# Fitting a nanobody to a Paenibacillus acyltransferase

How do you cover a greasy patch of protein without stranding the charges around it? This site on a Paenibacillus acyltransferase poses that problem: methionine, leucine and valine lie among polar and charged groups, along a helix and its neighbouring loops. All structures and effects on binding here come from computer predictions, not experiments.

The target sequence, possibly one domain of the enzyme: MSGKITLGSYIHVAAYSALYGGDQGIFIEDFANISSRVSIYSISDDYSGETMTNPMVPEKYKHVTSEPIRIEKHSLIGSGSIVMPGVTIREGSSFGAFSFIKNDSNEWSINAGIPSKELKKRSMQALVLEQKWLEERGGLE

The starting nanobody: EVQLVESGGGLVQTGDSLRLSCAASGSTSSLDIMAWFRQAPGKQRELVARVDKNGGATYADFAKVRFTISRDTAKQTVYLQMSSLRPEDTAVYYCAVADPYGGYWGQGTQVTVSS

Backbone model:
């Protein structure tokens, strides 16, 4: 983990996952689940060939993308997935293993692929189960 | 199996009001969450409003002033009252519901707001 990383409550980040927050940050909200070997890049080099890359090159010859990443409530990121700068993983969206996530997801969506695409809408049942669990613990928090 | 039927969409003018309805059939008596989402052409699907079984409502920022969600538990129906409609409200509006045993989505109803 490096750079700015902000975590909500009831978050899981599994082993061998790498979070590169940079100065723009990675923001993870409640009940998000990040599986193993997930890589989250708020910073990325220029892949177009229009500018140079790598840390040994002076900044005046580079254009590093630096954009915040938001991982909203109840999101699930499958093992081996990659998240690119500026992406918002919207509430309740899930991603199958080895997804390449370079665009915002739809709320309550099931996604997969390289690059990832929505396969179908995801059930909001998790919100019902969350509320039920919180009530059993003696509070609506 | 729960089935959802949205109605009330259509073509209206800027400043008009519309009321969307979504009736749930095939469910037992208690849907814990009922909600409206929308998706405009070329944009991400977004929550409009959500209401729980106790009547507690959550609104997206754009909807807080102009839209009202309500539910009729006896009819298992959720409503979205939309006021002061604008061209940017043009979208397919989807009903979604959930209980402890499942979550379900409607097919959507088109709302088009002309200038």
């Amino acid at each position: 983990m490096s750079g700015k990383i902000t975590l909500g409550s009831y978050i899981h980040v599994a082993a061998y996952s790498a979070l590169y927050g940079g100065d723009q940050g990675i923001f993870i909200e409640d009940f998000a689940n990040i599986s193993s070997r997930v890589s989250i890049y708020s910073i990325s080099d220029d892949y177009s060939g229009e500018t140079m890359t790598n840390p040994m090159v002076p900044e005046k010859y580079k254009h590093v993308t630096s954009e915040p990443i938001r991982i909203e409530k109840h999101s699930l990121i499958g093992s081996g997935s990659i998240v690119m700068p500026g992406v918002t993983i919207r509430e309740g969206s899930s991603f199958g293993a080895f997804s390449f996530i370079k665009n915002d997801s739809n709320e309550w969506s099931i996604n997969a692929g390289i690059p990832s695409k929505e396969l179908k809408k995801r059930s909001m049942q998790a919100l019902v189960l969350e509320q039920k669990w919180l009530e059993e613990r003696g509070g609506l928090e | 199996e729960v089935q959802l039927v949205e109605s009330g969409g259509g073509l209206v003018q800027t400043g008009d009001s519309l009321r969307l309805s979504c009736a749930a059939s095939g469910s037992t008596s208690s849907l814990d969450i009922m909600a409206w989402f929308r998706q405009a052409p070329g944009k991400q699907r977004e929550l409009v409003a959500r209401v729980d079984k106790n009547g507690g409502a959550t609104y997206a920022d754009f909807a807080k002033v102009r839209f009202t969600i309500s539910r009729d538990t006896a009819k298992q129906t959720v409503y979205l009252q939309m006021s002061s409609l604008r061209p940017e409200d043009t979208a397919v509006y989807y009903c979604a519901v959930a209980d402890p045993y499942g979550g379900y989505w409607g097919q959507g109803t088109q709302v088009t707001v002309s200038s």

Numbering runs sequentially along each chain, without an antibody scheme. Residues belong to the nanobody unless assigned to the target. Each candidate is built on and compared with the current lead, the best design so far.

## CDR3 beside the start of the helix

Tyr101, in the CDR3 loop, only grazes the target's Gln125, so what does Tyr101Ile do? It is predicted to diminish binding sharply. No reliable pose emerges, and so faint an original contact does not explain why.

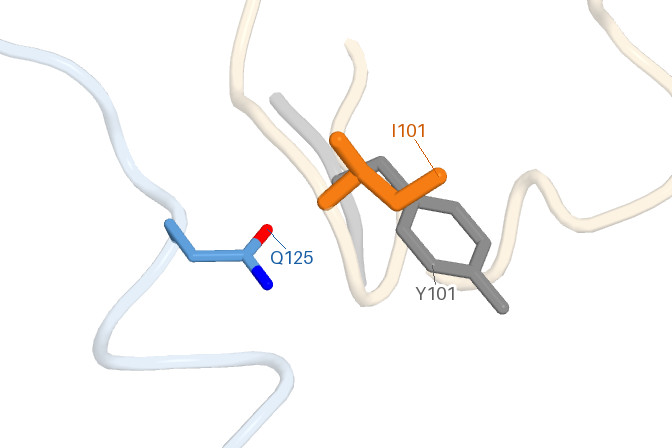
Tyr101Ile near target Gln125, with the old side chain gray, the new one orange and the target blue. Dashes in these pictures mark polar contacts in a single prediction; the description keeps to bonds found in a majority of the models.

What about Ala96Glu, at a CDR3 residue just brushing the target's Met124? This candidate ranks far lower and has no dependable pose. A longer, charged side chain may be hard to accommodate beside methionine.

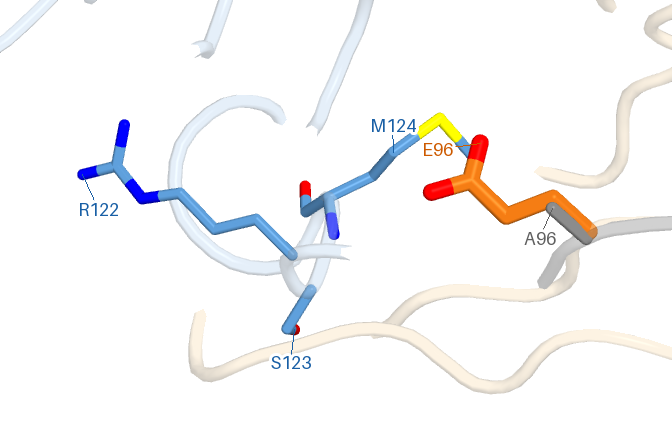
Ala96Glu laid onto the earlier pose, near target Arg122, Ser123 and Met124.

Ala98 rests against the target's Met124, while Gly102 skims its Ser123 and Gln125. How does Ala98Ser with Gly102His fare? The pair is predicted to destabilize the complex severely, leaving its arrangement uncertain. Either added polarity at 98 or added bulk at 102 could be responsible.

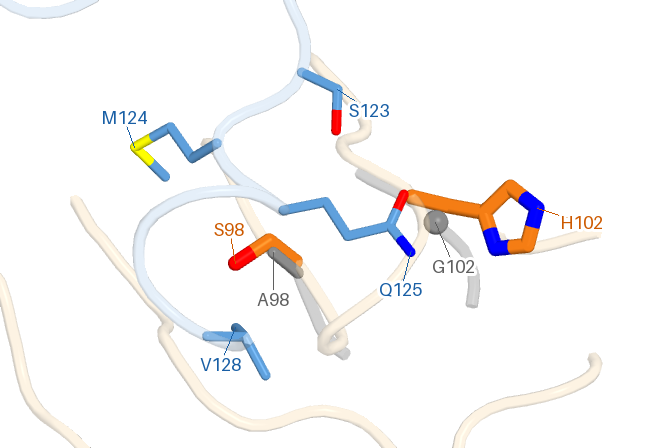
Ala98Ser and Gly102His laid onto the earlier pose, near target Ser123, Met124, Gln125 and Val128.

## The three loops along the helix

Ile33, in CDR1, lies against the target's Leu127 and Val128. Does its isomer, introduced by Ile33Leu, make a difference? The candidate is predicted to bind more tightly and becomes the current lead. Leu33 meets the target's Met124 and Leu127, although framework Leu47 loses a backbone hydrogen bond to target Glu107. Branching farther from the backbone may suit this hydrophobic patch better.

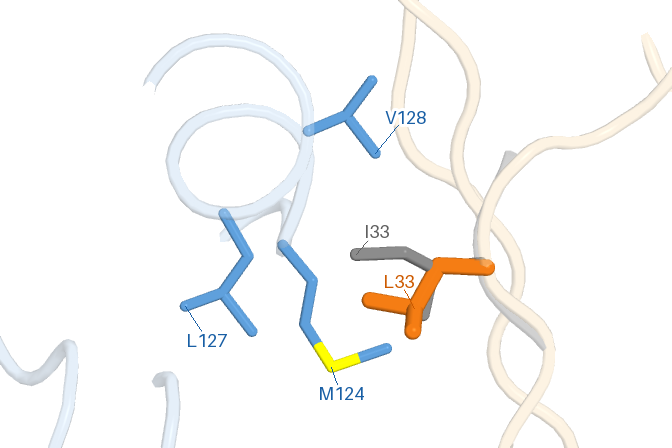
Ile33Leu beside target Met124, Leu127 and Val128.

What follows from Asp99Tyr, where CDR3 makes only glancing contact with the target's Gln125 and Val128? Predicted binding diminishes greatly. No trustworthy pose is found; perhaps the ring is too bulky, or the loop depends on the acid.

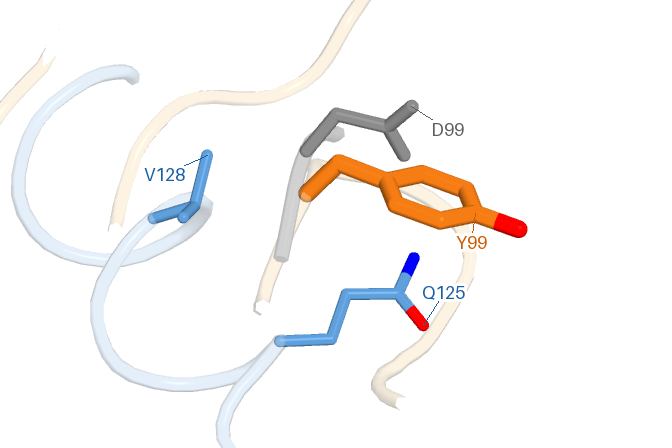
Asp99Tyr laid onto the earlier pose, near target Gln125 and Val128.

Asp52, in CDR2, has no steady partner; Pro100, in CDR3, touches the target's Val128 and hydrogen-bonds through its backbone to target Gln125. What do Asp52Met and Pro100Thr do together? They are predicted to boost binding, and both are kept. Met52 lies against the target's Gln131, Thr100 preserves the backbone bond, and Asn54 gains a hydrogen bond to target Glu135. Wider coverage of the helix may help, but neither substitution can take sole credit.

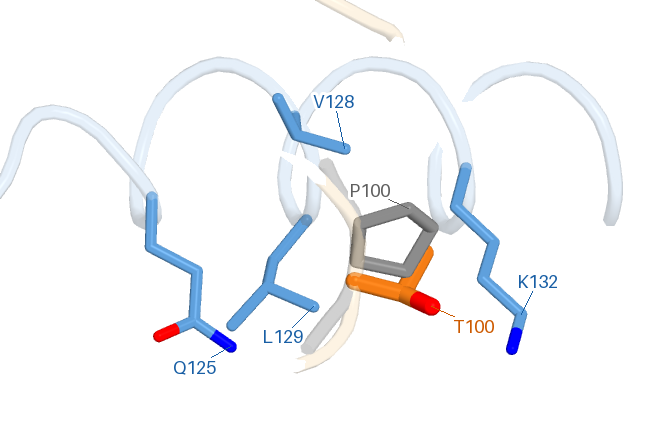
Pro100Thr near target Gln125, Val128, Leu129 and Lys132.

## CDR2 and CDR3 around the hydrophobic patch

Arg50, in CDR2, forms a salt bridge with the target's Glu91 and leans on its Leu127. How does Arg50Tyr compare? It ranks far below the current lead. Tyrosine keeps the leucine contact, but the salt bridge disappears, as does the bond from Asn54 to target Glu135. The positive charge probably matters.

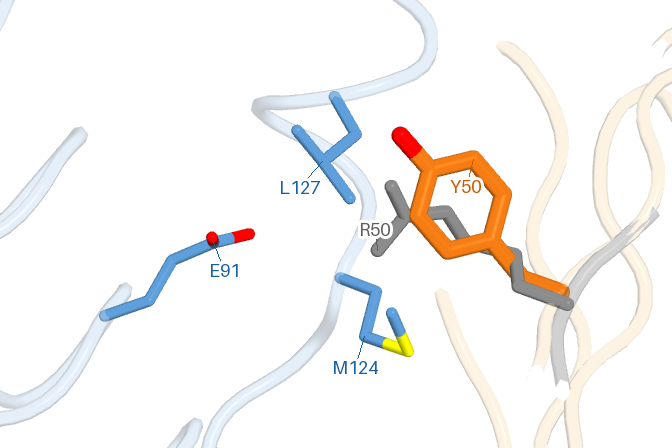
Arg50Tyr beside target Glu91, Met124 and Leu127.

What if Arg50Tyr comes with Gly103Ser, at a CDR3 glycine whose backbone hydrogen-bonds to the target's Ser123? This candidate is predicted to bind much more weakly. Tyr50 now hydrogen-bonds to target Glu91, while Ser103 merely touches target Ser123. A neutral hydrogen bond may be a poor substitute for the ion pair, though the second substitution clouds the comparison.

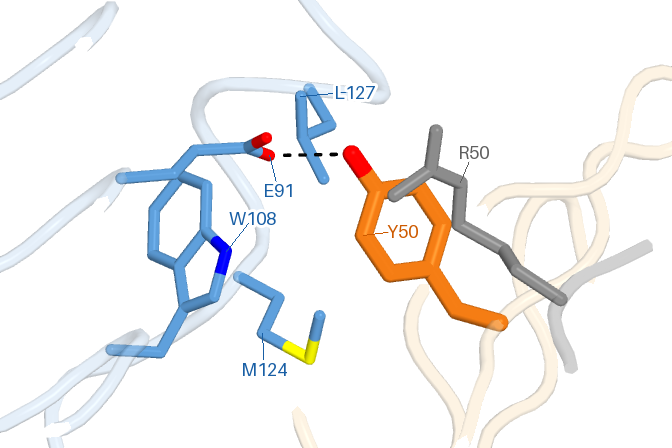
Arg50Tyr among target Glu91, Trp108, Met124 and Leu127.

Asp99 still only skirts the target's Gln125 and Val128, so how does Asp99Glu turn out? The ranking is essentially unchanged, and the current lead stays. Contacts remain faint. Glutamate keeps the charge and adds little bulk, either of which could explain why it is tolerated where tyrosine is not.

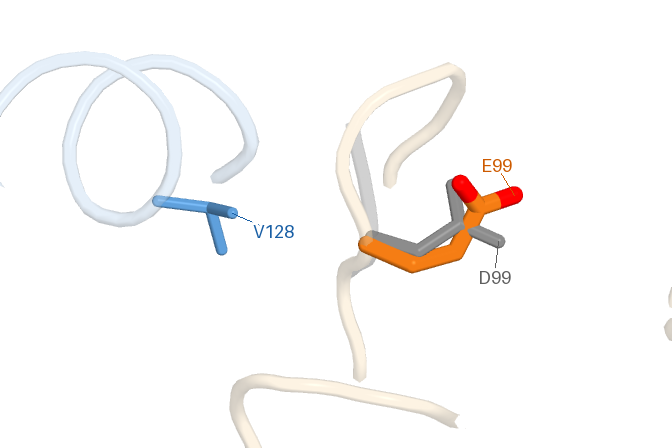
Asp99Glu near target Val128.

With Arg50 against the target's Glu91 and Leu127, and Met52 against its Gln131, what comes of Arg50Phe plus Met52Leu? The prediction is a strongly destabilized complex, without a reliable pose. Losing the charge at 50 fits the tyrosine results, while leucine's share is unknown.

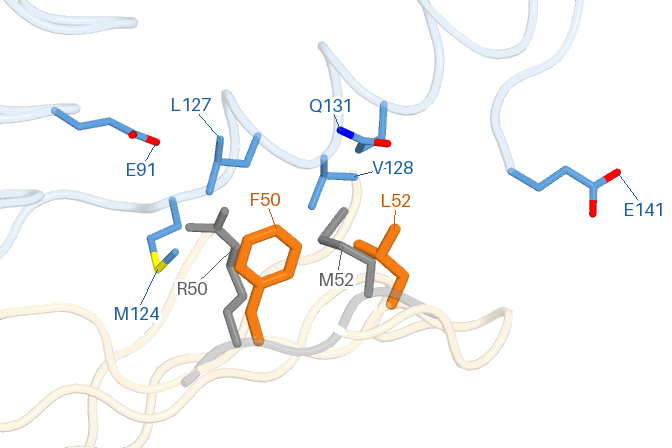
Arg50Phe and Met52Leu near target Glu91, Met124, Leu127, Val128 and Gln131.

Tyr101 and Gly102 both graze the target's Gln125, and the glycine also skims its Ser123. What is the effect of Tyr101Ile with Gly102Asn? The pair ranks lower. Ile101 gains a backbone hydrogen bond to target Gln125, but Thr100 loses its own, and framework Trp105 leaves target Met124. The loop may have shifted into a less favorable fit.

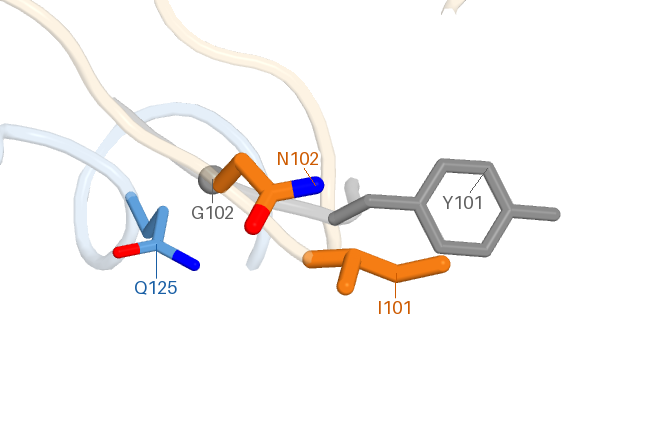
Tyr101Ile and Gly102Asn near target Gln125.

In the current lead, Leu33 contacts the target's Met124, Leu127 and Val128, with Tyr101 at the fringe of its Gln125. How do Leu33Phe and Tyr101Arg perform? They are predicted to diminish binding substantially. Phe33 misses target Val128, Arg101 remains peripheral, and Arg50 comes away from target Leu127. The rigid ring may crowd the patch, although the new charge could also contribute.

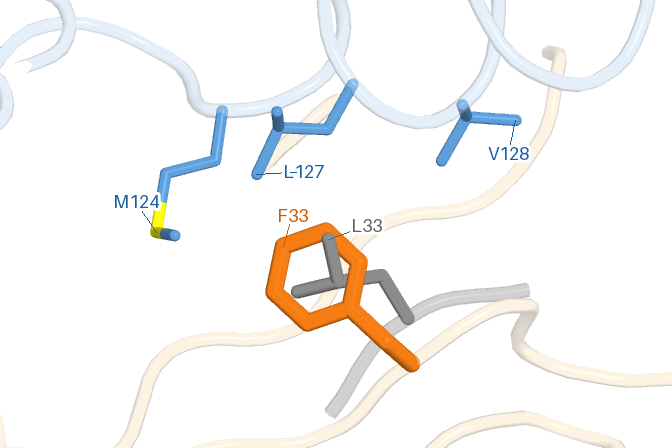
Leu33Phe beside target Met124, Leu127 and Val128.

Ala98 now only brushes the target's Met124, Gln125 and Val128, while Gly103 bonds to its Ser123. What happens with Ala98Asn and Gly103Ser? This candidate is predicted to bind more weakly. Asn98 hydrogen-bonds to target Ser123, Gln125 and the Met124 backbone, and Ser103 to the target's Arg122 backbone. Yet the original bonds from positions 100, 103 and 105 vanish, suggesting that the new ones displace a better arrangement.

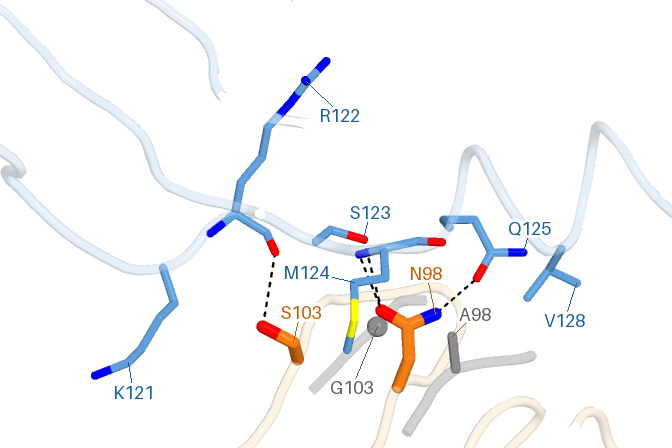
Ala98Asn and Gly103Ser along target Lys121 to Gln125, with Val128 nearby.

And Tyr101Asn with Gly102Pro, at the residues skimming the target's Gln125 and Ser123? The ranking falls steeply. Both new residues stay marginal, Thr100 loses its bond to target Gln125, and Trp105 parts from target Met124. Proline's restricted backbone could distort the turn, but its effect is not isolated.

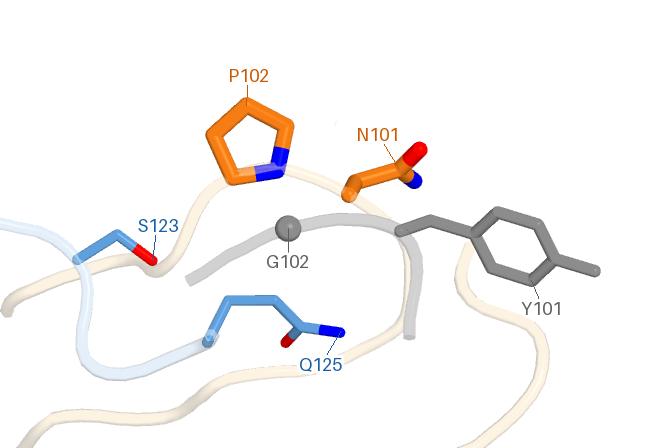
Tyr101Asn and Gly102Pro near target Ser123 and Gln125.

## The helix face and its edges

Neither Lys53 in CDR2 nor Val97 in CDR3 holds a steady contact with the target. What do Lys53Tyr and Val97Ile change? Together they are predicted to stabilize the complex, and this becomes the current lead. Tyr53 lies along the target's Val128, Gln131, Lys132 and Glu135, hydrogen-bonding to that glutamate, and Met52 also reaches target Val128. A ring with a polar tip plausibly suits this mixed surface. Ile97 makes no steady contact, though it could help indirectly.

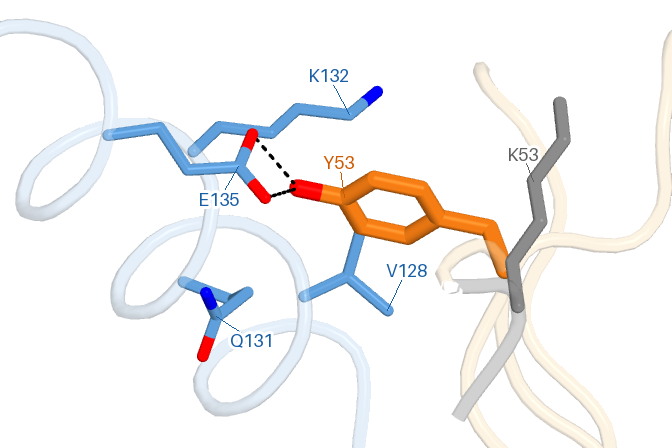
Lys53Tyr beside target Val128, Gln131, Lys132 and Glu135.

Thr100 and Gly103 use their backbones to bond to the target's Gln125 and Ser123, respectively. Where does Thr100Gly with Gly103Ala land? It ranks far lower. Gly100 keeps its bond, but Ala103 only presses against target Arg122 and Ser123, and framework Tyr94 and Trp105 lose contact with target Lys121 and Met124, respectively. Even a methyl group at 103 may disturb the fit, though extra flexibility at 100 could also cost something.

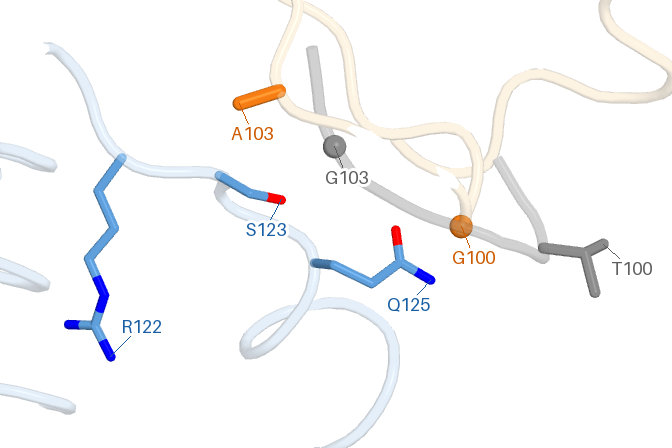
Thr100Gly and Gly103Ala near target Arg122, Ser123 and Gln125.

What about Leu33Met and Tyr101Asp, replacing the leucine on the target's Met124, Leu127 and Val128 and the tyrosine grazing its Gln125? Predicted binding is about the same, so neither is adopted. Met33 contacts only target Met124, and Asp101 stays peripheral. These contacts do not explain the tie, but Tyr101 is evidently replaceable in some settings.

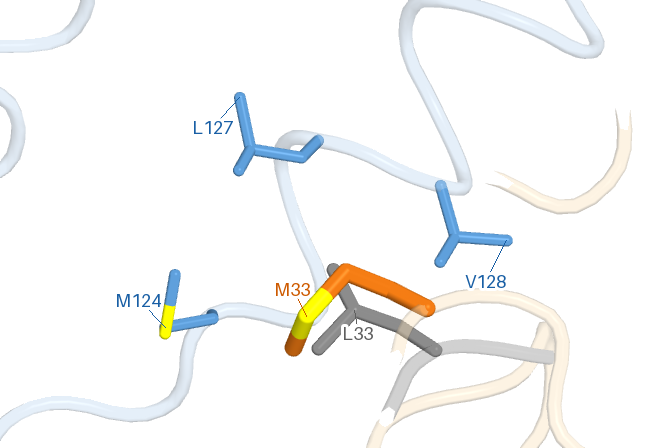
Leu33Met beside target Met124, Leu127 and Val128.

## The whole interface

The best design carries Ile33Leu, Asp52Met, Lys53Tyr, Val97Ile and Pro100Thr. It ranks far above the start, and its interface is predicted with confidence.

Its sequence: EVQLVESGGGLVQTGDSLRLSCAASGSTSSLDLMAWFRQAPGKQRELVARVMYNGGATYADFAKVRFTISRDTAKQTVYLQMSSLRPEDTAVYYCAIADTYGGYWGQGTQVTVSS

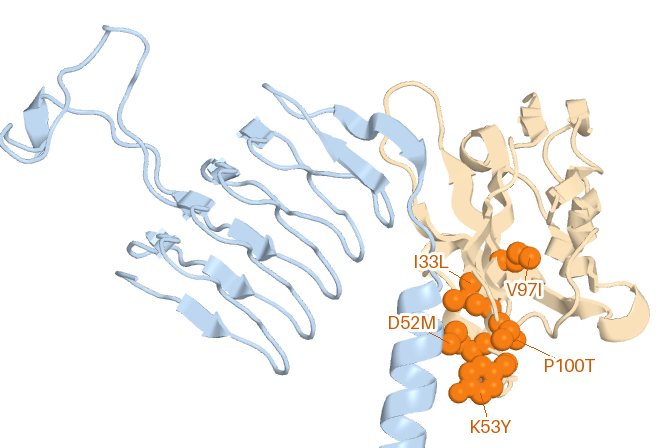
The final complex, with the target pale blue, the nanobody pale orange and the substituted side chains as orange spheres.

So what does this target want? The predictions favor an aliphatic side chain at 33, with leucine preferred to isoleucine, over the target's Met124, Leu127 and Val128. Along the helix they favor Met52 and Tyr53, which combine nonpolar coverage with a hydrogen bond to target Glu135, although each arrived with another substitution. They also favor Arg50 over aromatic replacements, even though the final model shows it against target Leu127 without the Glu91 salt bridge.

In CDR3, the favored pattern is alanine at 96 and 98, an acid at 99, and glycine at 102 and 103, with the backbone at 100, 102 and 103 bonding to target Gln125 and Ser123. The unvaried framework supplies the rest: Phe37 and Trp105 cover target Met124, Tyr94 meets target Lys121, and Arg45 pairs with target Glu118 and bonds to the backbone of target Glu107 and Trp108.

The predictions argue against enlarging CDR3's small residues, placing tyrosine at 99, or trading the loop's backbone hydrogen bonds for side-chain ones. They also advise caution at 101, where most candidates that replace the tyrosine rank lower despite its faint contact with the target.